Designing a minibinder against a Fusobacterium IrrE-like protein

The target is the IrrE N-terminal-like domain-containing protein from Fusobacterium nucleatum subsp. polymorphum.

Target sequence: MIYEYNPDYEGAKQLAYEVLIKYSSSEIPIDLRTIIKKYRNIRMISFSKFMKIMNLSYEDLVDKFGSEHGFTIYDELEDKYMIAYNEMDSIEVQRWTQGHELGHILKGHLKSEEYTLIHYNHGKHPMEQEANTFAKHLLVPFPLVNLLAQSFSNKTISQWDIIFLFNVSDITAHYIIEHLKKLYFIPSVFLLENKFKDAICRYVKNSGRDFNIS

Starting binder sequence: MSIEELKKKIDEKILKKFLKALEEAIKNPDKESEKILKEFEEIVEKADRQEVDAIAQLLKAALKPEMHKNPEAAELLQDMYKLAKRINNKKR

Folding the sequences together gives this model.
């Protein structure tokens, strides 16, 4: 009842691919710092540095900002964003957090009145679903997963291929594999595939498996 | 992050024990699997969260070339990786 719209899943996905094409390096796993550095109005800070500057305990930080993993502060006066992330999290969780927060920023969520309410309705709000969709497709682009699978002779991949190549958690890789099973096709995105094809080729050639890449 | 950068995140004493366990897991996975897992569990319990994360990343790097080439080692390395992640999730 609080939510006035359905999540823009397709828009979040396409935005992630656009960001990869424009701002990512050609390497996999995707380097969030390289991407974020392209935005002059976005900065990152670790929880420890943020707590020191703000004179907050970890408990106070989590109570105040509602997350053990990360959040974003928007400075309306300067039109600038600060992504705070928990450096004690695994590298995979840190990358997910940064991608999720970038999704909020690029979808314009922090400029919306509804965002201030998301704190108490986390997980069910369309904005959270949009940010999750953005992070998922930024870190594990489905056209690249398809290209990877088609590069092997048996046309199959496992969650370990997702983990090794894209450096995401076991849980994330599991959900990616389950999502892919429900799709009957994955649209090709030439600019994205062309940008990353060499990284995929290197992974395939070093996998110890049969492949048909020329 | 490079292999050397990951190693620097881990206490020297802990790293030495881990690398020895890793070498044994690759060379003698069948015969020593239970002993290796028990020793590895002790290593992970003593390490802090960032050290265990670095160990998990090193395990992934070691597992990748073994996955389809050395099935017994790959299975043991997978078990070690899963164990590290489970223990680390409990740490604060």
């Amino acid at each position: 009842m609080i939510y006035e719209y359905n999540p823009d899943y397709e828009g979040a996905k396409q935005l992630a691919y656009e960001v990869l094409i424009k701002y990512s390096s050609s390497e996999i796993p995707i380097d969030l710092r390289t991407i974020i550095k392209k935005y002059r109005n976005i900065r990152m800070i670790s929880f420890s540095k943020f707590m020191k500057i703000m004179n907050l305990s970890y408990e106070d930080l989590v109570d105040k900002f509602g997350s053990e993993h990360g959040f974003t502060i928007y400075d309306e006066l300067e039109d600038k964003y600060m992504i705070a992330y928990n450096e004690m999290d695994s590298i995979e969780v840190q990358r997910w957090t940064q991608g999720h927060e970038l999704g909020h920023i690029l979808k314009g969520h922090l400029k919306s009145e509804e965002y201030t309410l998301i704190h108490y309705n986390h997980g069910k709000h369309p904005m959270e679903q949009e940010a999750n969709t953005f992070a998922k497709h930024l870190l594990v682009p489905f056209p690249l997963v398809n290209l990877l699978a088609q590069s092997f002779s048996n046309k199959t991949i496992s969650q370990w291929d997702i983990i090794f190549l894209f450096n995401v958690s076991d849980i994330t890789a599991h959900y990616i594999i389950e999502h892919l099973k429900k799709l009957y096709f994955i649209p090709s995105v030439f600019l994205l595939e062309n940008k990353f094809k060499d990284a995929i080729c290197r992974y395939v050639k070093n996998s110890g498996r049969d492949f048909n890449i020329s | 992050m490079s292999i050397e950068e990951l190693k620097k995140k881990i206490d020297e004493k802990i790293l030495k024990k881990f690398l020895k366990a890793l070498e044994e897991a690759i060379k003698n996975p069948d015969k020593e699997s239970e002993k290796i897992l028990k020793e590895f569990e002790e290593i992970v319990e003593k390490a802090d969260r960032q050290e265990v994360d670095a160990i998990a990343q090193l395990l992934k790097a070691a597992l990748k070339p073994e996955m389809h080439k050395n099935p017994e080692a790959a299975e043991l390395l997978q078990d070690m990786y899963k164990l590290a992640k489970r223990i680390n999730n409990k740490k604060r």

Every structure and binding outcome described here is a computational prediction, not a measurement.

1. The first mutant, K60R/L63I, is expected to be a far weaker binder than its parent, the starting design. On binder helix 4, K60 forms a salt bridge with target E92, hydrogen-bonds to N167 and rests against I163, while L63 lies against the target's aromatic W160 and F164. The mutant cannot be placed reliably on the target. Charge and hydrophobicity are preserved, so shape may matter, though neither change can be blamed alone.

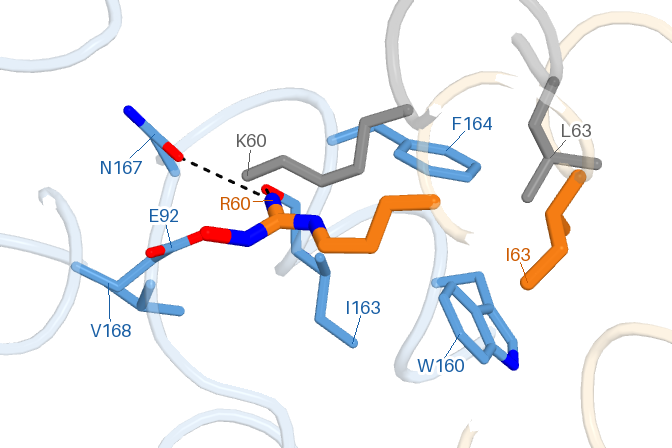
K60R/L63I, with old side chains in gray, new ones in orange, and target residues including E92, W160, F164 and N167 in blue. Throughout, dashed lines are the polar contacts of just the one model drawn; the description keeps to bonds found in a majority of the models.

2. K64Q/N89R outperforms the parent in silico and takes its place. On helix 4, glutamine keeps the lysine's contacts with target F164 and Y203, while position 89 on helix 5 has no lasting contact before or after. The contacts do not explain the gain.

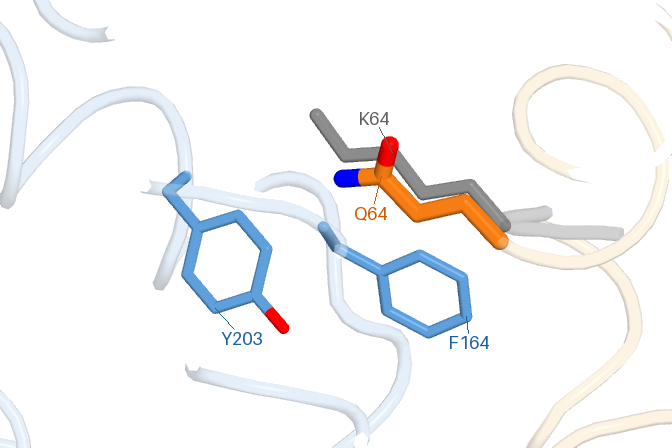
K64Q beside target F164 and Y203.

3. Q78L is expected to reduce affinity sharply. The parent's glutamine, on helix 5, lies against target W160, and with leucine no dependable binding mode emerges. Hydrophobicity alone seems insufficient beside this tryptophan.

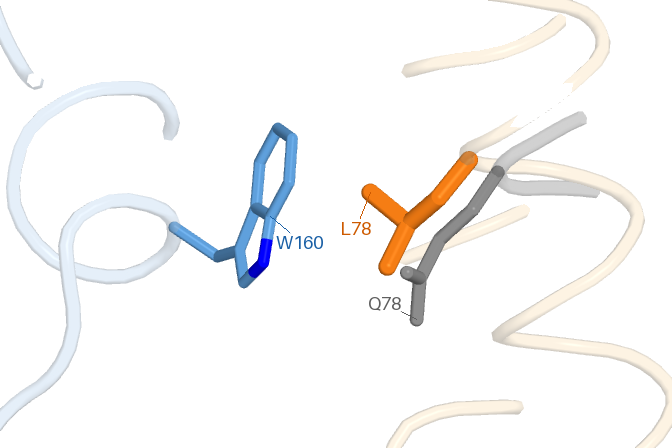
Q78L beside target W160.

4. Q57T is about level by the score, so the parent stays. The shorter threonine on helix 4 loses the hydrogen bond to target E92, but binder D53 also ceases to sit near that same acid. The lost bond and the eased repulsion may cancel.

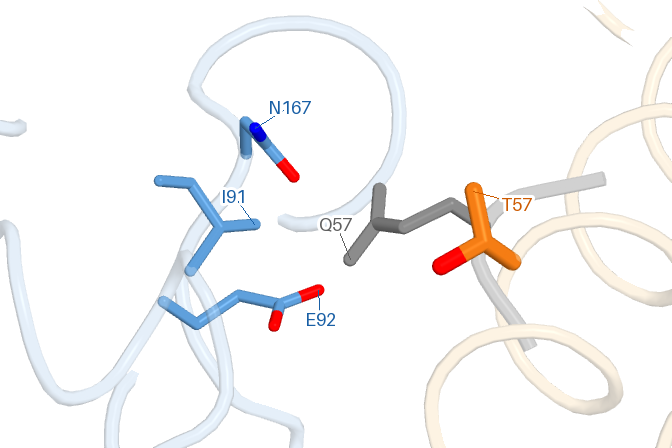
Q57T with target I91, E92 and N167.

5. Q78N underperforms badly in silico. Asparagine keeps the amide of the glutamine that meets target W160 but is one carbon shorter, and the predicted complex becomes uncertain. The amide by itself is apparently not enough either.

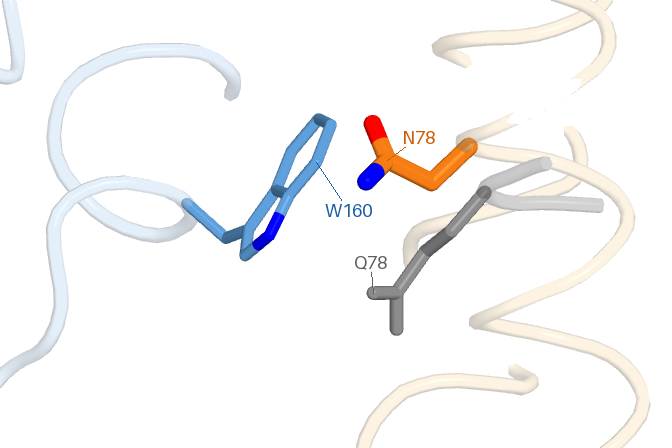
Q78N next to target W160.

6. Y81V is far inferior by the score. The helix 5 tyrosine sits against target W160, and the valine mutant has no trustworthy placement. A small branched side chain probably cannot replace the broad surface of the ring.

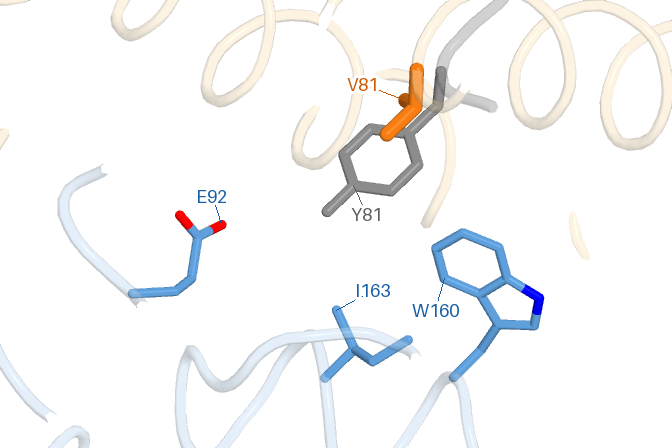
Y81V with target E92, W160 and I163.

7. D53S is expected to be a weaker binder. Although close to the like-charged target E92, this helix 4 aspartate contacts target S90 and hydrogen-bonds to the backbone of I91. Serine only grazes S90, which suggests that those interactions are worth more than the repulsion costs.

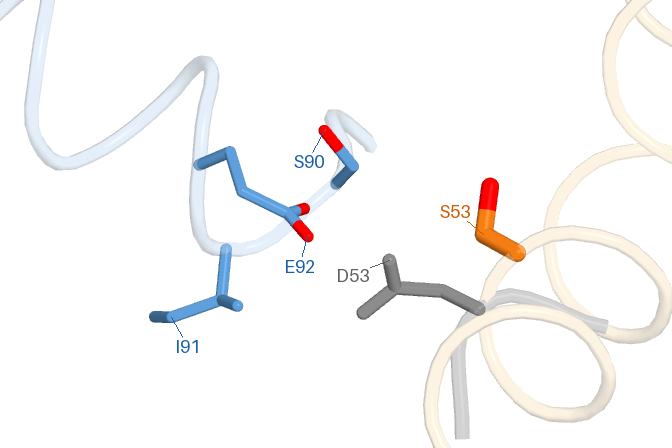
D53S with target S90, I91 and E92.

8. D53A also underperforms in silico. Alanine keeps none of the aspartate's contacts, and salt bridges vanish between binder R49 and target D89 and between binder K85 and target E92. The aspartate may help seat the binder against this stretch of the target.

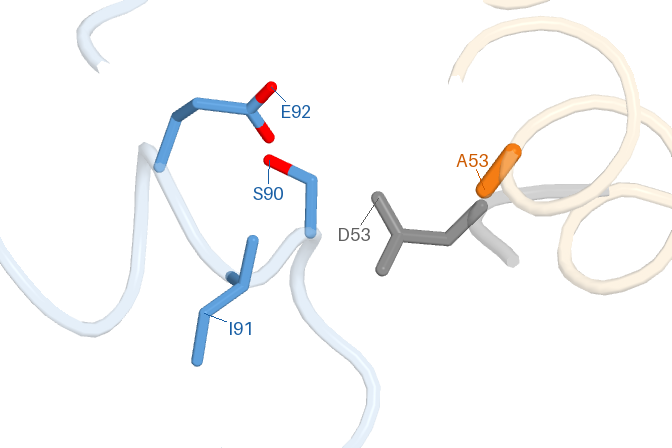
D53A near target S90, I91 and E92.

9. K69R/Q78I is expected to leave affinity about unchanged and is not kept. In a binder loop, K69 only brushes target G208, whereas arginine settles against it and hydrogen-bonds to the backbone of target N206. I78 preserves the contact with target W160. Elsewhere, binder Q57 gains contact with target I91, and binder R49 loses its bridge to target D89. Isoleucine may fit where leucine and asparagine do not, or the arginine may offset its cost.

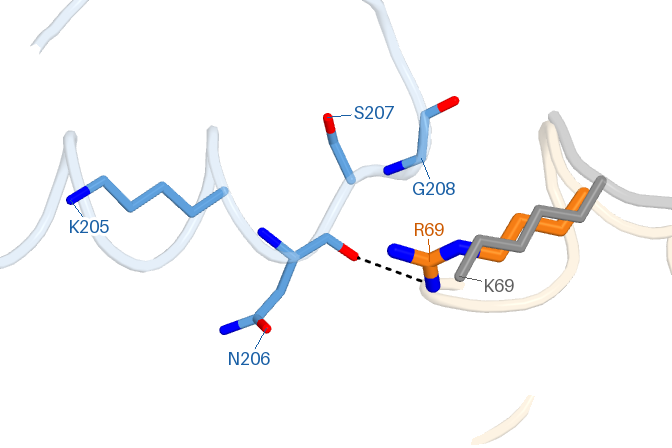
K69R alongside target K205, N206, S207 and G208.

10. K60E/K82E is expected to reduce affinity greatly. In the parent, K60 engages target E92, I163, F164 and N167, while K82 on helix 5 just reaches target W160. The mutant yields no reliable complex. An acid facing target E92 is a plausible cause, but the two charge reversals are not tested separately.

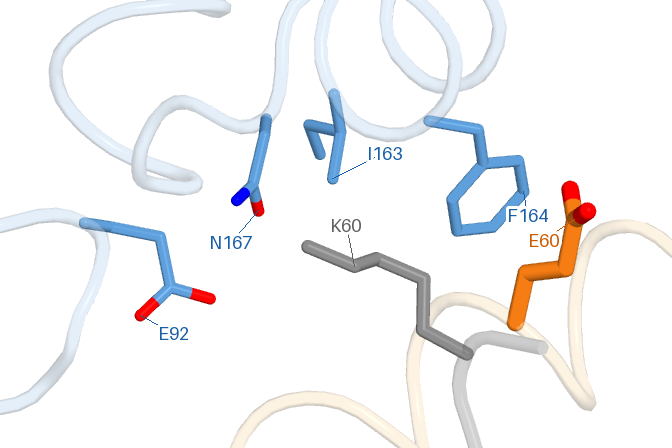
K60E among target E92, I163, F164 and N167.

11. By the score, Q64R/K85W is inferior to the parent. Arginine keeps contact with target F164 but loses Y203. On helix 5, tryptophan trades the lysine's salt bridge to target E92 for simple contact with S90 and E92, and binder K60 loses touch with target I163. Either change could be responsible.

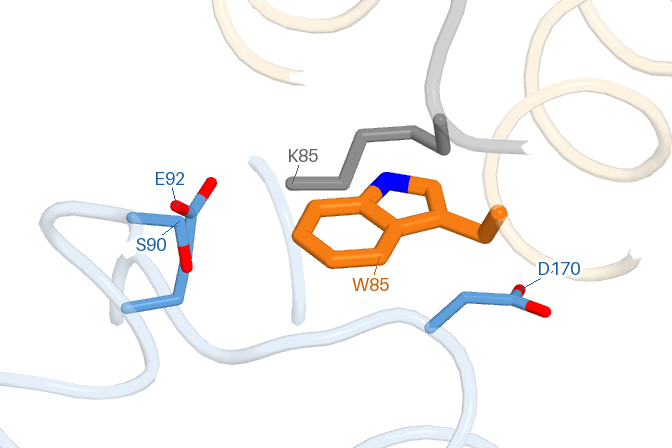
K85W with target S90, E92 and D170.

12. K85S is expected to enhance affinity, and this mutant becomes the parent. Serine gives up the salt bridge to target E92 and only skims D170, but its neighbors gain. Binder K82 now rests on target W160, and the R89 introduced earlier forms a salt bridge with target D170 and contacts I171. A small residue here may let helix 5 settle closer than lysine or tryptophan allows.

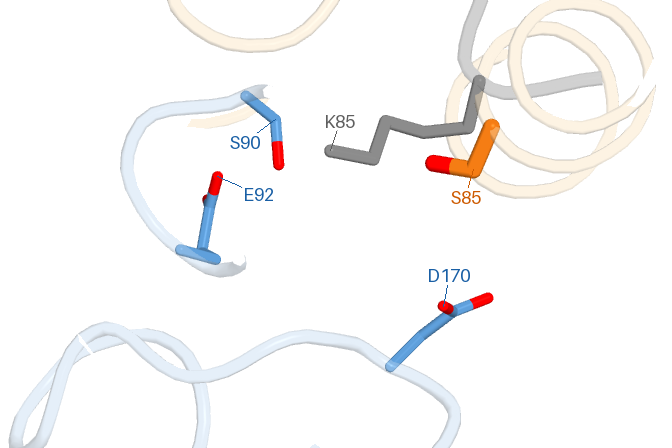
K85S near target S90, E92 and D170.

13. Y81S is expected to be a much weaker binder. Without the ring that meets target W160, the binder again has no convincing position. Both the nonpolar valine and the polar serine fare poorly, pointing to a need for size or aromatic character.

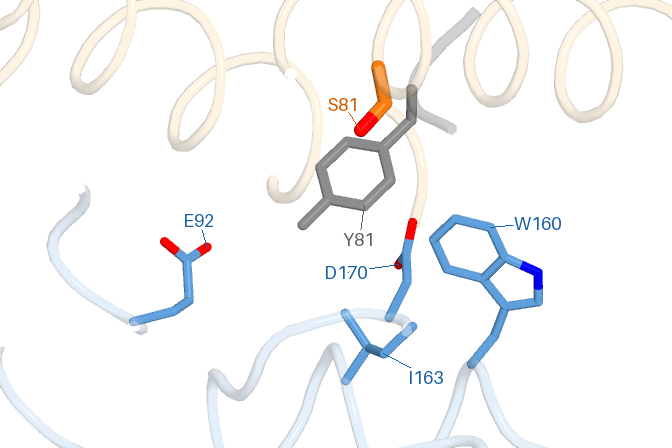
Y81S with target E92, W160, I163 and D170.

14. Q64M underperforms in silico. In this parent the glutamine contacts target F164, and methionine reaches both F164 and Y203. Added contact with an aromatic residue would seem helpful, so the contacts leave this loss unexplained.

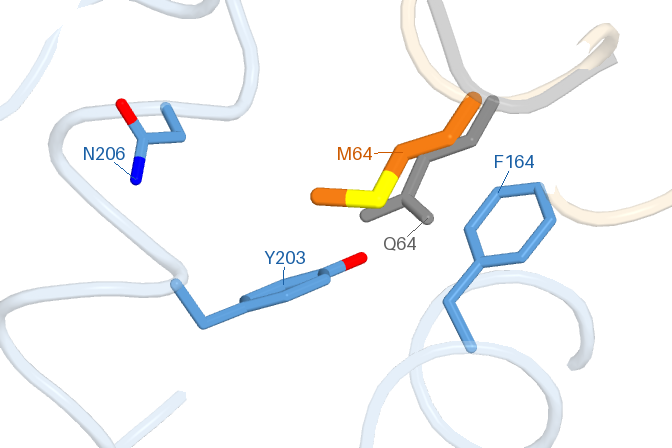
Q64M beside target F164, Y203 and N206.

15. Q57E/Q64H is markedly inferior by the score. The parent's Q57 hydrogen-bonds to target E92 and its Q64 touches target F164, whereas the mutant cannot be positioned with confidence. Glutamate may repel E92 where the neutral threonine is tolerated, though the histidine could also contribute.

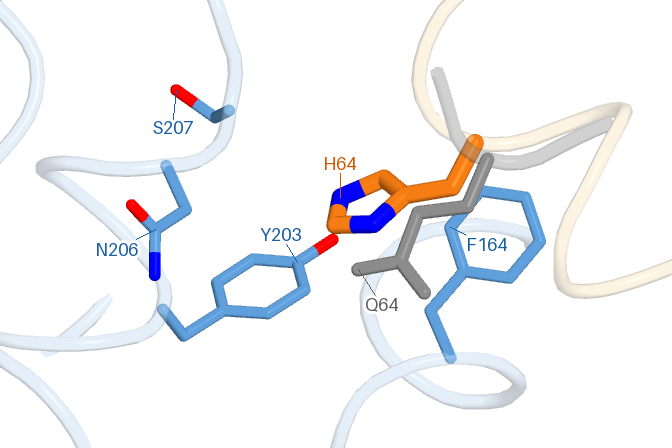
Q64H with target F164, Y203, N206 and S207.

16. K82L is superior by the score and is carried forward. Leucine keeps the lysine's contact with target W160 and adds D170, while binder Y81 gains contact with target I163. A nonpolar side chain probably covers this side of the tryptophan better than a flexible, charged one.

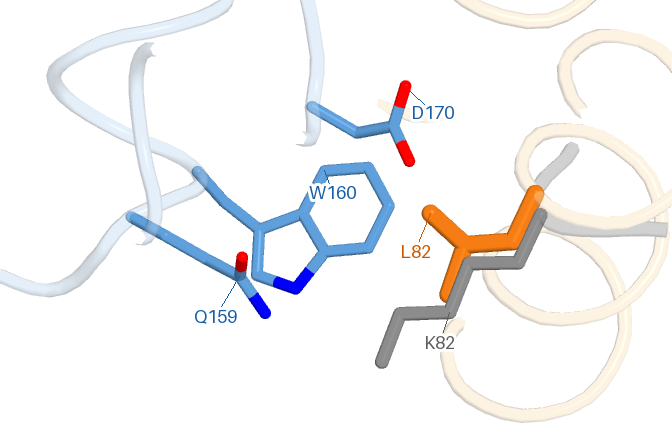
K82L beside target Q159, W160 and D170.

17. N88Q is expected to enhance affinity and is kept. The helix 5 asparagine has no persistent contact, whereas glutamine hydrogen-bonds to the backbone of target M88 and lies against target S90. The extra carbon probably brings the amide within reach of this loop. Binder D53 also regains its hydrogen bond to the backbone of target I91.

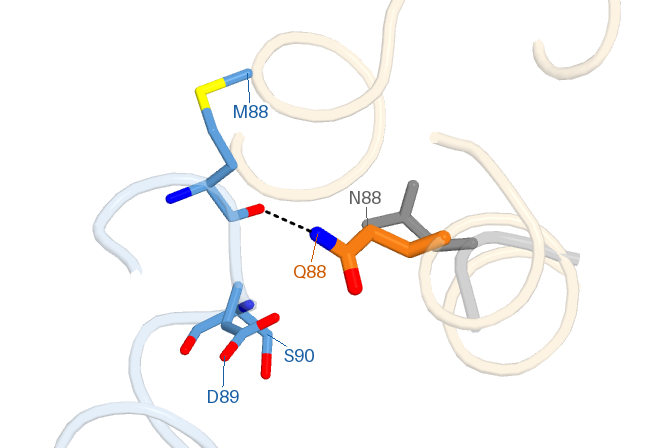
N88Q with target M88, D89 and S90.

The best design is this last mutant, which carries K64Q/K82L/K85S/N88Q/N89R. It is expected to be a far stronger binder than the starting design, and its interface is predicted with confidence.

Final binder sequence: MSIEELKKKIDEKILKKFLKALEEAIKNPDKESEKILKEFEEIVEKADRQEVDAIAQLLKAALQPEMHKNPEAAELLQDMYLLASRIQRKKR

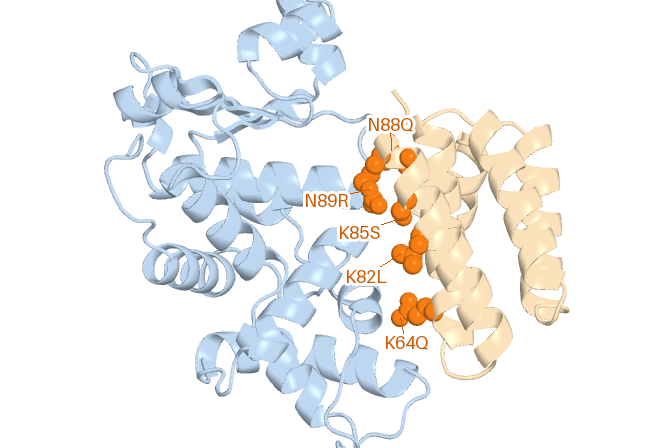
The final complex, with the target in pale blue, the binder in pale orange and the side chains that differ from the start as orange spheres.

The predictions favor a binder that covers target W160 and F164 using helices 4 and 5. Binder L63 and M67 touch both rings, Q64 meets F164, and Q78, Y81 and L82 gather around W160. The preferred side chains are a large aromatic at 81, leucine at 82, and glutamine at 64 and 78, with isoleucine tolerated at 78 in the company of K69R.

Around that patch, the predictions favor polar residues with the right reach. Binder K60 pairs with target E92 and N167, while binder R49 and R89 form salt bridges with target D89 and D170, respectively. Binder D53 and Q88 hydrogen-bond to the target backbone. At binder position 85, a small serine is preferred even at the price of a salt bridge, and the hydrogen bond from Q57 appears dispensable.

The predictions argue against shrinking binder Y81 or D53, and against leucine or asparagine at 78 or methionine at 64. Replacing K60 or L63, adding acids at 57 or 82, and placing arginine or histidine at 64 or tryptophan at 85 also look risky, although that evidence comes only from paired changes.